Reshaping a nanobody against a TonB C-terminal domain-containing protein

A tryptophan sits just past the end of a helix in the target, a TonB C-terminal domain-containing protein from Hyphomicrobiales. That helix, a nearby strand and the adjoining loops form the site for a 119-residue nanobody. All structures and outcomes here are computed predictions, and none is measured.

Target sequence: MKRFALFGAAALFFCASSHPGFAQEKSCRQNNPVNTLEAMWDALGRCWQAPVGSKGMEVTVRFSLKRDGSLYGKPQITWLKKDGSERERKDFVASVFGALETVLPIPFTESMGKAVAGRPLTIRFSSRDPNEKTL

Starting nanobody: QVQLVESGGGLVQAGGSLRLSCAASGSTFKIIRSGWYRQAPGKQRELVAAIRKGQGKNYADSVKGRFTISRDNAKNTVYLQMNSLKPGDTAVYYCNLLPQEDGDFTIYWGQGTQVTVSS

Here is the predicted structure of the unmutated complex.
């Protein structure tokens, strides 16, 4: 949910009202077939952008994929860190679900799809500032 | 633990150039995505440029054609080449990065480096 702030002064976006301005985020999708766990994890994270100001936020999401790389059912939140405001937590969760919606389906090879199908995936999404110094 | 070192900021006259660097160190890791954000006084932090492993680059409209993001995988370093700088580019610039880890997507933010463009 990185709001439409990037569109403020640059252009008039009539279309942005029904889509939150992530049209170019589809360029982040994996195009070539995925045949390794490393490539699957790269693809799953590739479209995620944490909201500005999300330091300290954390959510854990659980879901499964079908053989064709699409969702099997709906993703579920299994843990949400109570940090920040309710609005900030909602924005953080929306960024995660939006990223999953954008990146899926993953284009698995036949062998990788068979190996992954139906297996639960549990993924933690966190935003941290390990080098931040108090002013 | 991951450490980010940002460098390359400073004071420059309008029309000048700067090259920002964001070097990651710590545990062995691979980077899925990196980005540069900026925050001017009294404003919200905004995305300037992003680069993704094996994929293209994204730029804010206000910097397109003037700024170039790039990555040196051997040095685990992300660069932002800033040309034709304008006073409106004055801000603290922050990098972030997303390491690849199985089931654990953690975005790390840098501490920021000041860029000041005088008229």
């Amino acid at each position: 949910m990185k709001r439409f702030a990037l569109f403020g002064a640059a252009a008039l976006f009539f279309c942005a009202s029904s889509h939150p301005g992530f049209a170019q985020e589809k360029s982040c999708r994996q195009n070539n077939p995925v045949n390794t766990l490393e490539a699957m994890w790269d693809a799953l994270g590739r479209c995620w952008q944490a909201p500005v100001g999300s330091k300290g936020m954390e959510v854990t999401v659980r879901f499964s994929l079908k053989r064709d790389g699409s969702l099997y059912g709906k993703p579920q939140i299994t843990w949400l860190k109570k940090d920040g405001s309710e609005r900030e937590r909602k924005d953080f969760v929306a960024s995660v679900f939006g990223a999953l919606e954008t990146v899926l389906p993953i284009p698995f090879t036949e062998s990788m799809g068979k190996a992954v199908a139906g297996r639960p995936l549990t993924i933690r999404f966190s935003s941290r500032d390990p080098n931040e110094k108090t002013l | 633990q991951v450490q980010l070192v940002e460098s390359g900021g400073g004071l420059v006259q309008a029309g000048g150039s700067l090259r920002l660097s964001c070097a990651a160190s710590g545990s062995t890791f691979k980077i899925i995505r990196s980005g540069w954000y900026r925050q001017a006084p009294g404003k919200q932090r905004e995305l300037v440029a992003a680069i993704r492993k094996g994929q293209g680059k994204n730029y804010a409209d206000s910097v397109k054609g003037r700024f170039t993001i790039s990555r040196d995988n051997a040095k685990n370093t992300v660069y932002l080449q800033m040309n034709s700088l304008k006073p409106g580019d004055t801000a603290v610039y922050y990098c972030n990065l997303l390491p690849q880890e199985d089931g654990d997507f953690t975005i790390y933010w840098g501490q920021g480096t000041q860029v000041t463009v005088s008229s």

Residues are numbered sequentially along each chain, without an antibody scheme, making that tryptophan W48. Each candidate carries one substitution in the parent sequence, the best design so far.

Binder Y108, in CDR3, rests against target R128 and P130. Is the candidate with Y to Q at position 108 worth synthesizing for tighter binding? No, it is predicted to bind far worse. It has no reliable placement on the target, so its contacts are unknown. Glutamine probably cannot replace the broad surface that a ring offers arginine and proline.

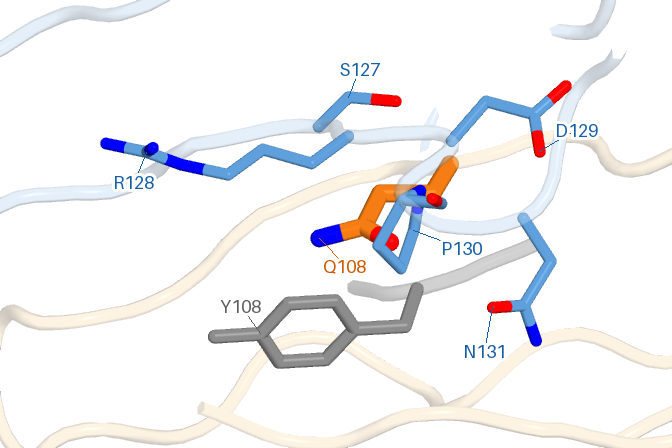
Y to Q at position 108, overlaid on the parent's pose, with the old side chain gray, the new one orange and target residues S127 through N131 blue. Dashes in these pictures mark polar contacts in a single prediction; some don't hold up in repeat predictions, and the text doesn't count them.

Does binding rise after Y to D at position 108, which replaces the same ring beside target R128 and P130? No, predicted binding falls, and the pose is uncertain. Aspartate could in principle pair with arginine, but charge seems a poor exchange for the ring's packing.

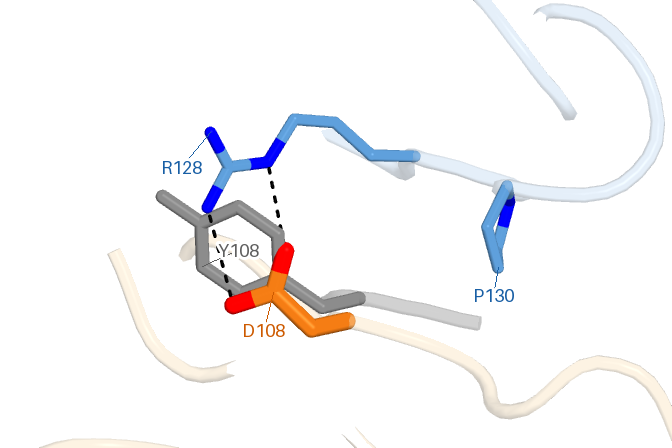
Y to D at position 108, with target R128 and P130.

Binder G103, in CDR3, shares a backbone hydrogen bond with R124 on the target strand. Would G to L at position 103 compromise the binder's hold? Yes, the predicted hold is far weaker, and no dependable complex emerges. A branched side chain may be hard to fit where the two backbones meet.

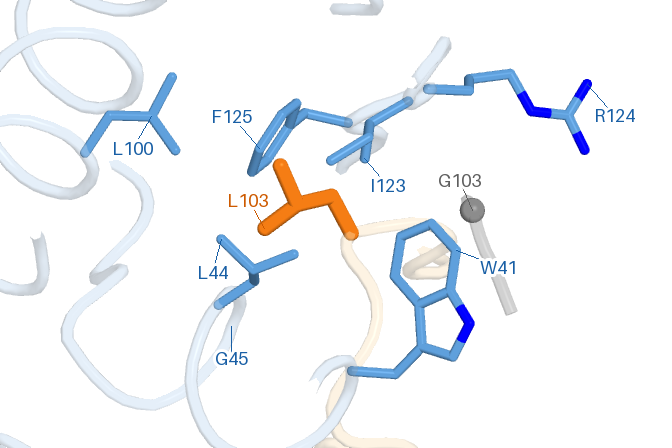
G to L at position 103, overlaid on the parent's pose near target W41, L44, I123 and R124.

Is complex formation favored or disfavored by G to T at position 103, which puts a smaller side chain on the residue bonded to target R124? It is strongly disfavored in the prediction, again without a trustworthy pose. Threonine branches right beside the backbone and may disturb the local conformation.

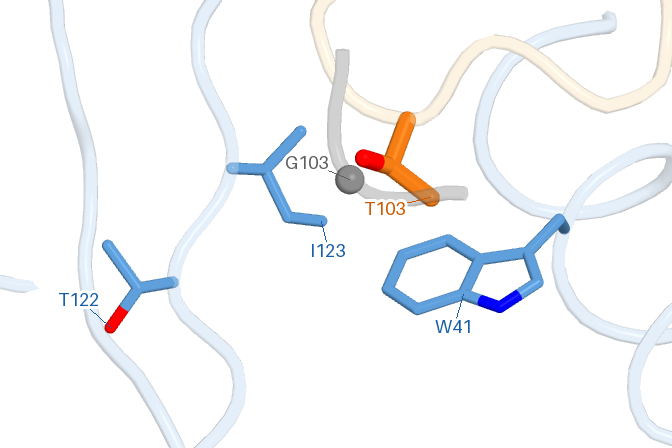
G to T at position 103, overlaid on the parent's pose near target W41, T122 and I123.

Binder D104, next along CDR3, forms a salt bridge with target R124. Can D to G at position 104 let the candidate out-bind the parent sequence? No, they are predicted to tie. Glycine only grazes target W41, I123 and R124. Binder Q100 leaves target D42, while binder W109 meets target K55. The salt bridge appears dispensable, or these shifts offset its loss. The parent sequence keeps D104.

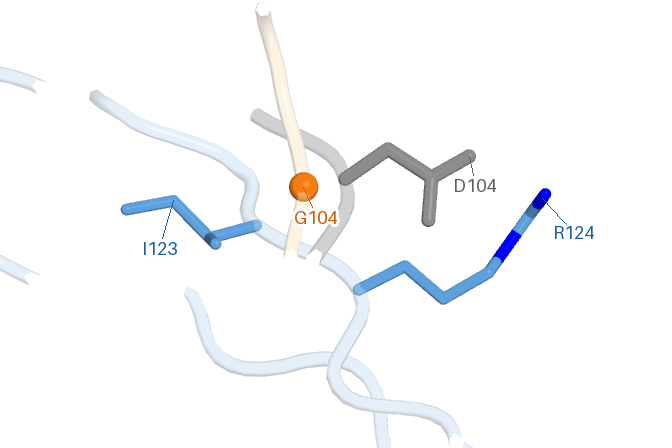
D to G at position 104, with target I123 and R124.

Binder D102, also in CDR3, lies against target W41. Is D to Y at position 102 worth making for tighter binding? Probably not, as predicted binding looks unchanged. Tyrosine touches target E38 as well as W41, but binder R33, Y37 and Q100 lose their packing on target Q49, V52 and D42, respectively. The gain and losses may cancel.

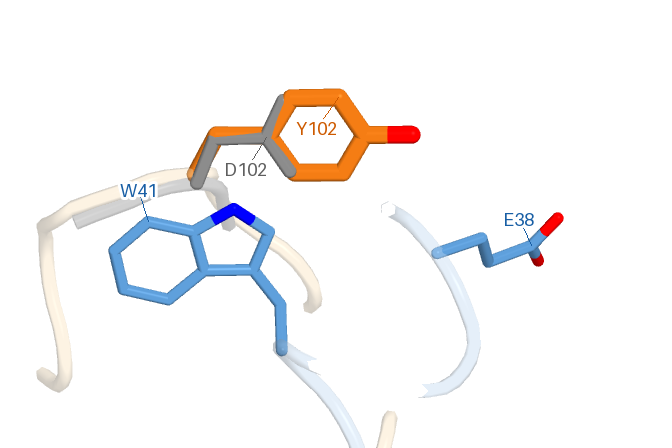
D to Y at position 102, with target E38 and W41.

Binder F105, in CDR3, nestles among target W41, L44, G45, W48, I123 and F125, while its backbone pairs with R124 and S126. Does binding rise after F to Y at position 105? No, it is predicted to stay flat. Tyrosine keeps those contacts and adds a hydrogen bond to the backbone of target W41. Contacts elsewhere come and go, with binder K53 losing its salt bridge to target D42. The new bond may only repay the cost of burying a hydroxyl.

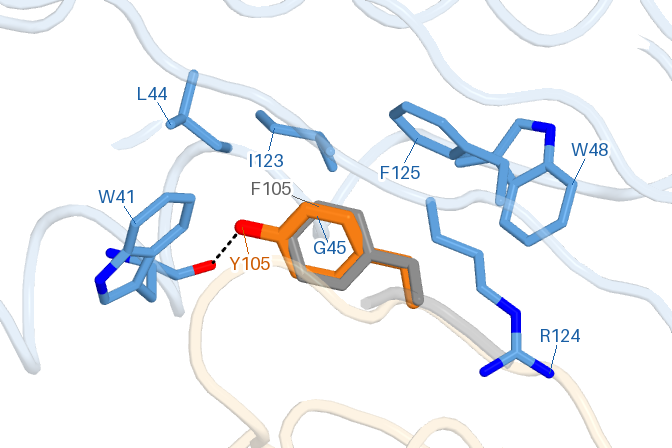
F to Y at position 105, with target W41, L44, W48, I123 and F125.

Binder L98, early in CDR3, presses on target G45 and W48. Would L to V at position 98 compromise the hold? Yes, the modelled loss is large, and the candidate cannot be placed with confidence. Valine is still hydrophobic, but it is shorter and branches earlier, so it may fail to reach that surface.

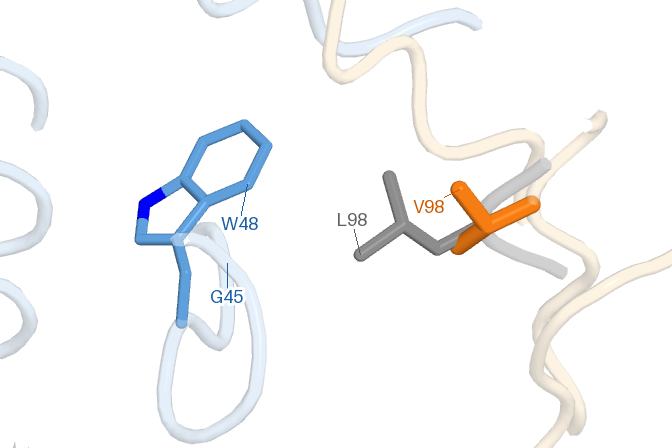
L to V at position 98, with target G45 and W48.

Is complex formation favored or disfavored by G to K at position 103, where the binder's glycine bonds to the backbone of target R124? Neither, according to the prediction. Lysine retains that bond and leans on target W41, which binder D102 stops touching. Glycine is therefore not essential, and an unbranched chain may fit where leucine and threonine do not.

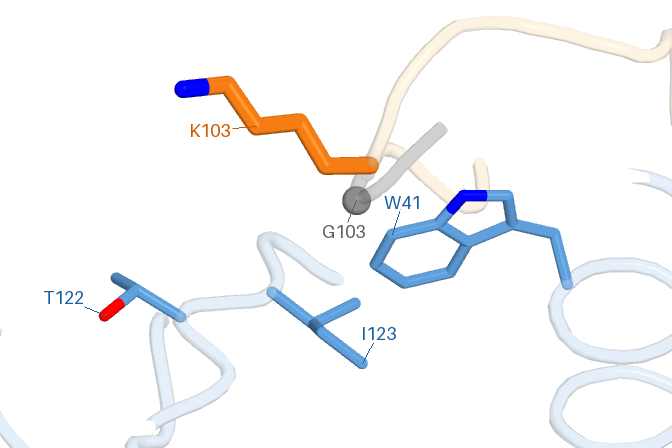
G to K at position 103, with target W41, T122 and I123.

Can the candidate with Y to M at position 108, replacing the ring on target R128 and P130, out-bind the parent sequence? No, it is predicted to fall far short, with no settled pose. Polar, acidic and hydrophobic replacements all lose here, which suggests that tyrosine's flat shape matters, though its hydroxyl could also contribute.

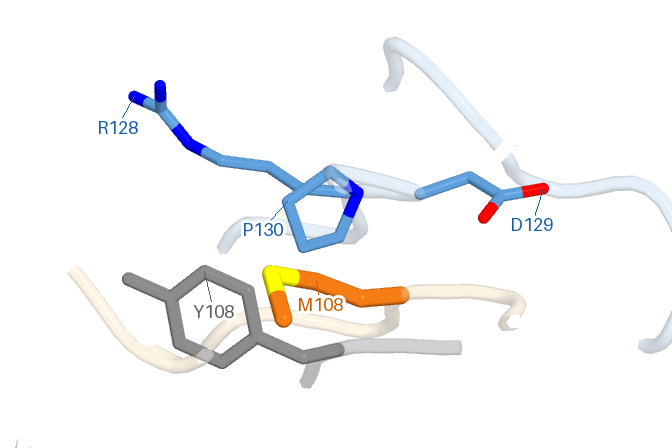
Y to M at position 108, overlaid on the parent's pose near target R128, D129 and P130.

Is L to N at position 98, which replaces the leucine on target G45 and W48, worth synthesizing for tighter binding? No, it is expected to bind worse. Asparagine only brushes W48, and the salt bridge from binder K53 to target D42 disappears. Its leucine-like branching may explain why it costs less than valine, while its polar amide is probably a poorer partner for tryptophan than leucine is.

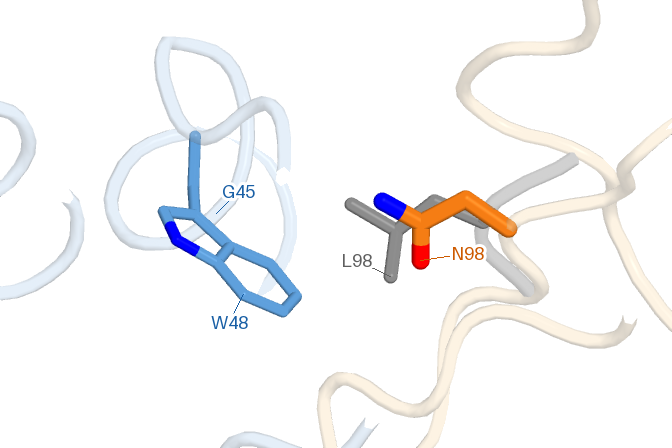
L to N at position 98, with target G45 and W48.

Does binding rise after F to V at position 105, where the binder's ring occupies the pocket between target W41, W48 and F125? No, predicted binding falls sharply, and no credible pose remains. Valine is probably too small to fill this space between helix and strand.

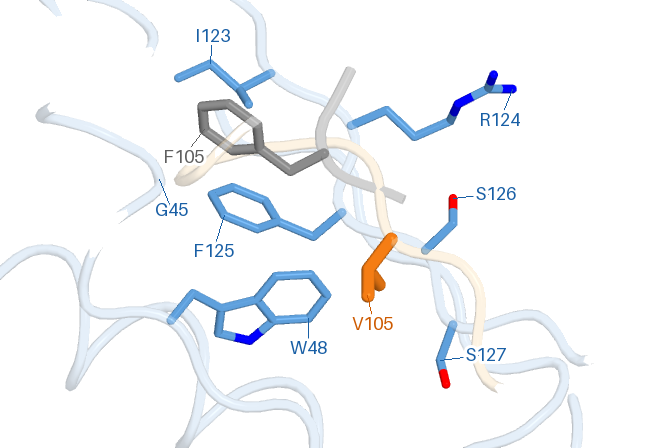
F to V at position 105, overlaid on the parent's pose near target G45, W48, I123 and F125.

Binder R33, in CDR1, hydrogen bonds to the backbone of target W48 and lies against Q49. Would R to P at position 33 compromise the hold? Yes, the prediction is far worse, leaving the arrangement of the complex unresolved. Proline lacks arginine's reach and hydrogen bond donors, and it constrains the backbone. Either effect could be responsible.

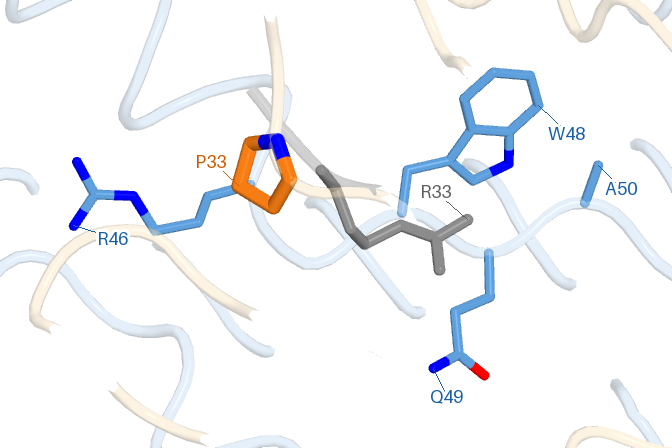
R to P at position 33, overlaid on the parent's pose near target R46, W48, Q49 and A50.

Binder R52, in CDR2, touches target C28 and hydrogen bonds to the backbone of target R46. Is complex formation favored or disfavored by R to F at position 52? It is predicted to be favored. Phenylalanine gives up the hydrogen bond and packs against both C28 and R46, although binder R33, Y37 and Q100 lose some packing. A neutral ring may suit this spot because it covers nonpolar surface without placing a positive charge beside the target's arginine. This candidate becomes the parent sequence.

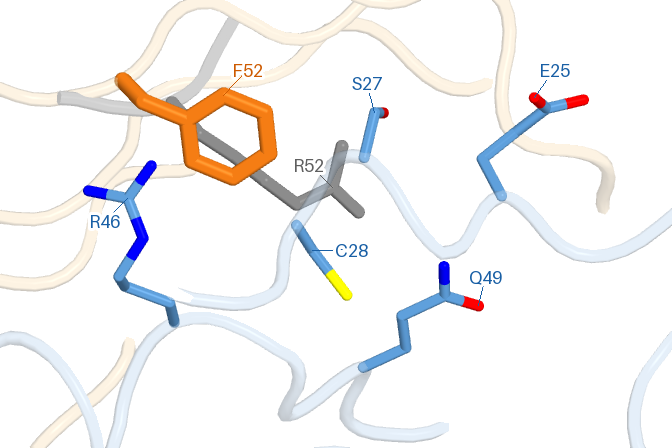
R to F at position 52, with target E25, S27, C28, R46 and Q49.

Binder F105 still fills the target pocket that includes W41, L44 and W48. Can the candidate with F to L at position 105 out-bind the new parent sequence? No, its computed binding falls short. Leucine preserves the backbone bonds and touches target G45, W48, I123 and F125, but misses W41 and L44. Together with valine and tyrosine, this suggests that the pocket needs the reach of a ring.

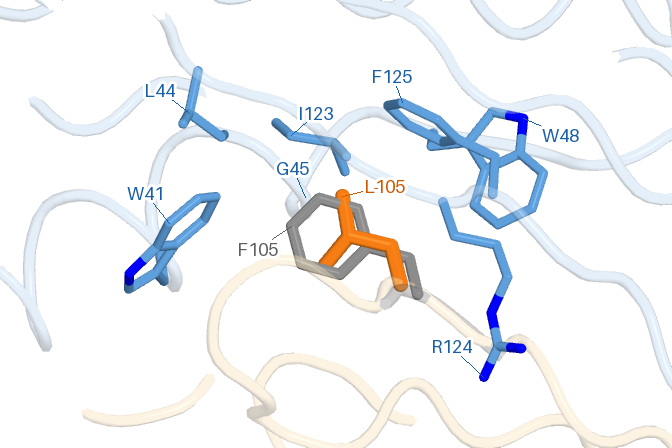
F to L at position 105, with target W41, L44, W48, I123 and F125.

Is G to S at position 103, at the binder's backbone link to target R124, worth making for tighter binding? Probably not, since modelled binding is about the same. Serine keeps the link and touches target W41, to which binder D102 gains a hydrogen bond. Like lysine, it is unbranched, which may be why it is tolerated. The substitution is not carried forward.

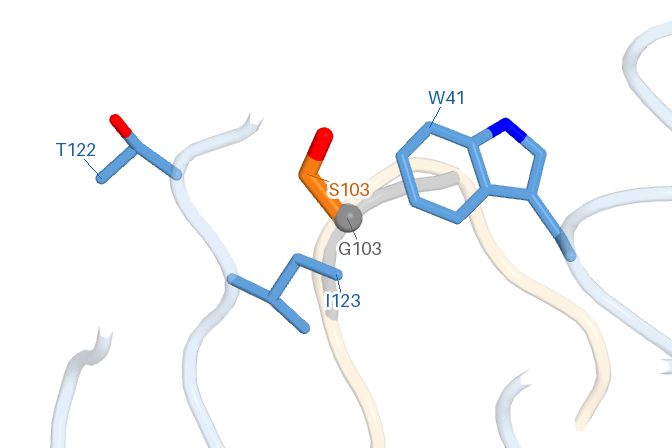
G to S at position 103, with target W41, T122 and I123.

Binder I107, in CDR3, touches target W48, and its backbone pairs with S126 and R128. Does binding rise after I to W at position 107? Yes, predicted binding rises greatly. Tryptophan keeps the backbone bonds and spreads across target W48, Q49 and A50. Binder Y37 gains a hydrogen bond to target Q49, and binder R33 packs against Q49 while losing its bonds to the target backbone. The broad ring probably covers loop surface that isoleucine leaves open, and the neighboring shifts may help. This substitution is kept.

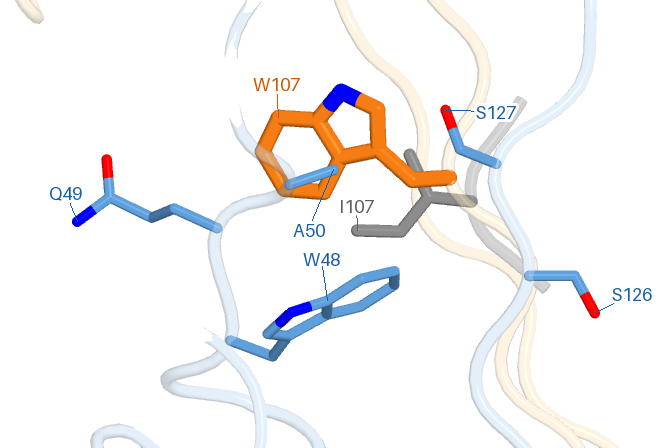
I to W at position 107, with target W48, Q49, A50, S126 and S127.

The best design combines R to F at position 52 with I to W at position 107. It has a confidently modelled interface and is predicted to bind far better than the starting nanobody.

Final sequence: QVQLVESGGGLVQAGGSLRLSCAASGSTFKIIRSGWYRQAPGKQRELVAAIFKGQGKNYADSVKGRFTISRDNAKNTVYLQMNSLKPGDTAVYYCNLLPQEDGDFTWYWGQGTQVTVSS

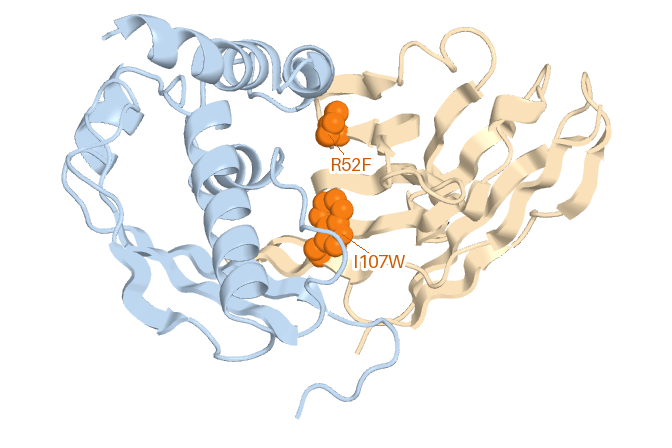
The whole final complex, with the target pale blue, the binder pale orange and the substituted side chains F52 and W107 as orange spheres.

The predictions favor a binder whose CDR3 backbone, at positions 103, 105 and 107, pairs with target R124, S126 and R128 while presenting aromatic side chains. Position 105 suits phenylalanine or tyrosine in the pocket between helix and strand, position 107 suits tryptophan across target W48 to A50, and position 108 suits tyrosine against target R128. Around this core, they favor leucine at 98 against target W48, phenylalanine at 52 against target C28 and R46, and arginine over proline at 33.

Binder positions 102 and 104 each tolerate the one substitution tried, and 103 accepts glycine, serine or lysine, so an extra contact or salt bridge does not by itself promise tighter predicted binding. The predictions argue against branched side chains at 103, smaller aliphatic ones at 105, shorter or polar ones at 98, and removing the ring at 108.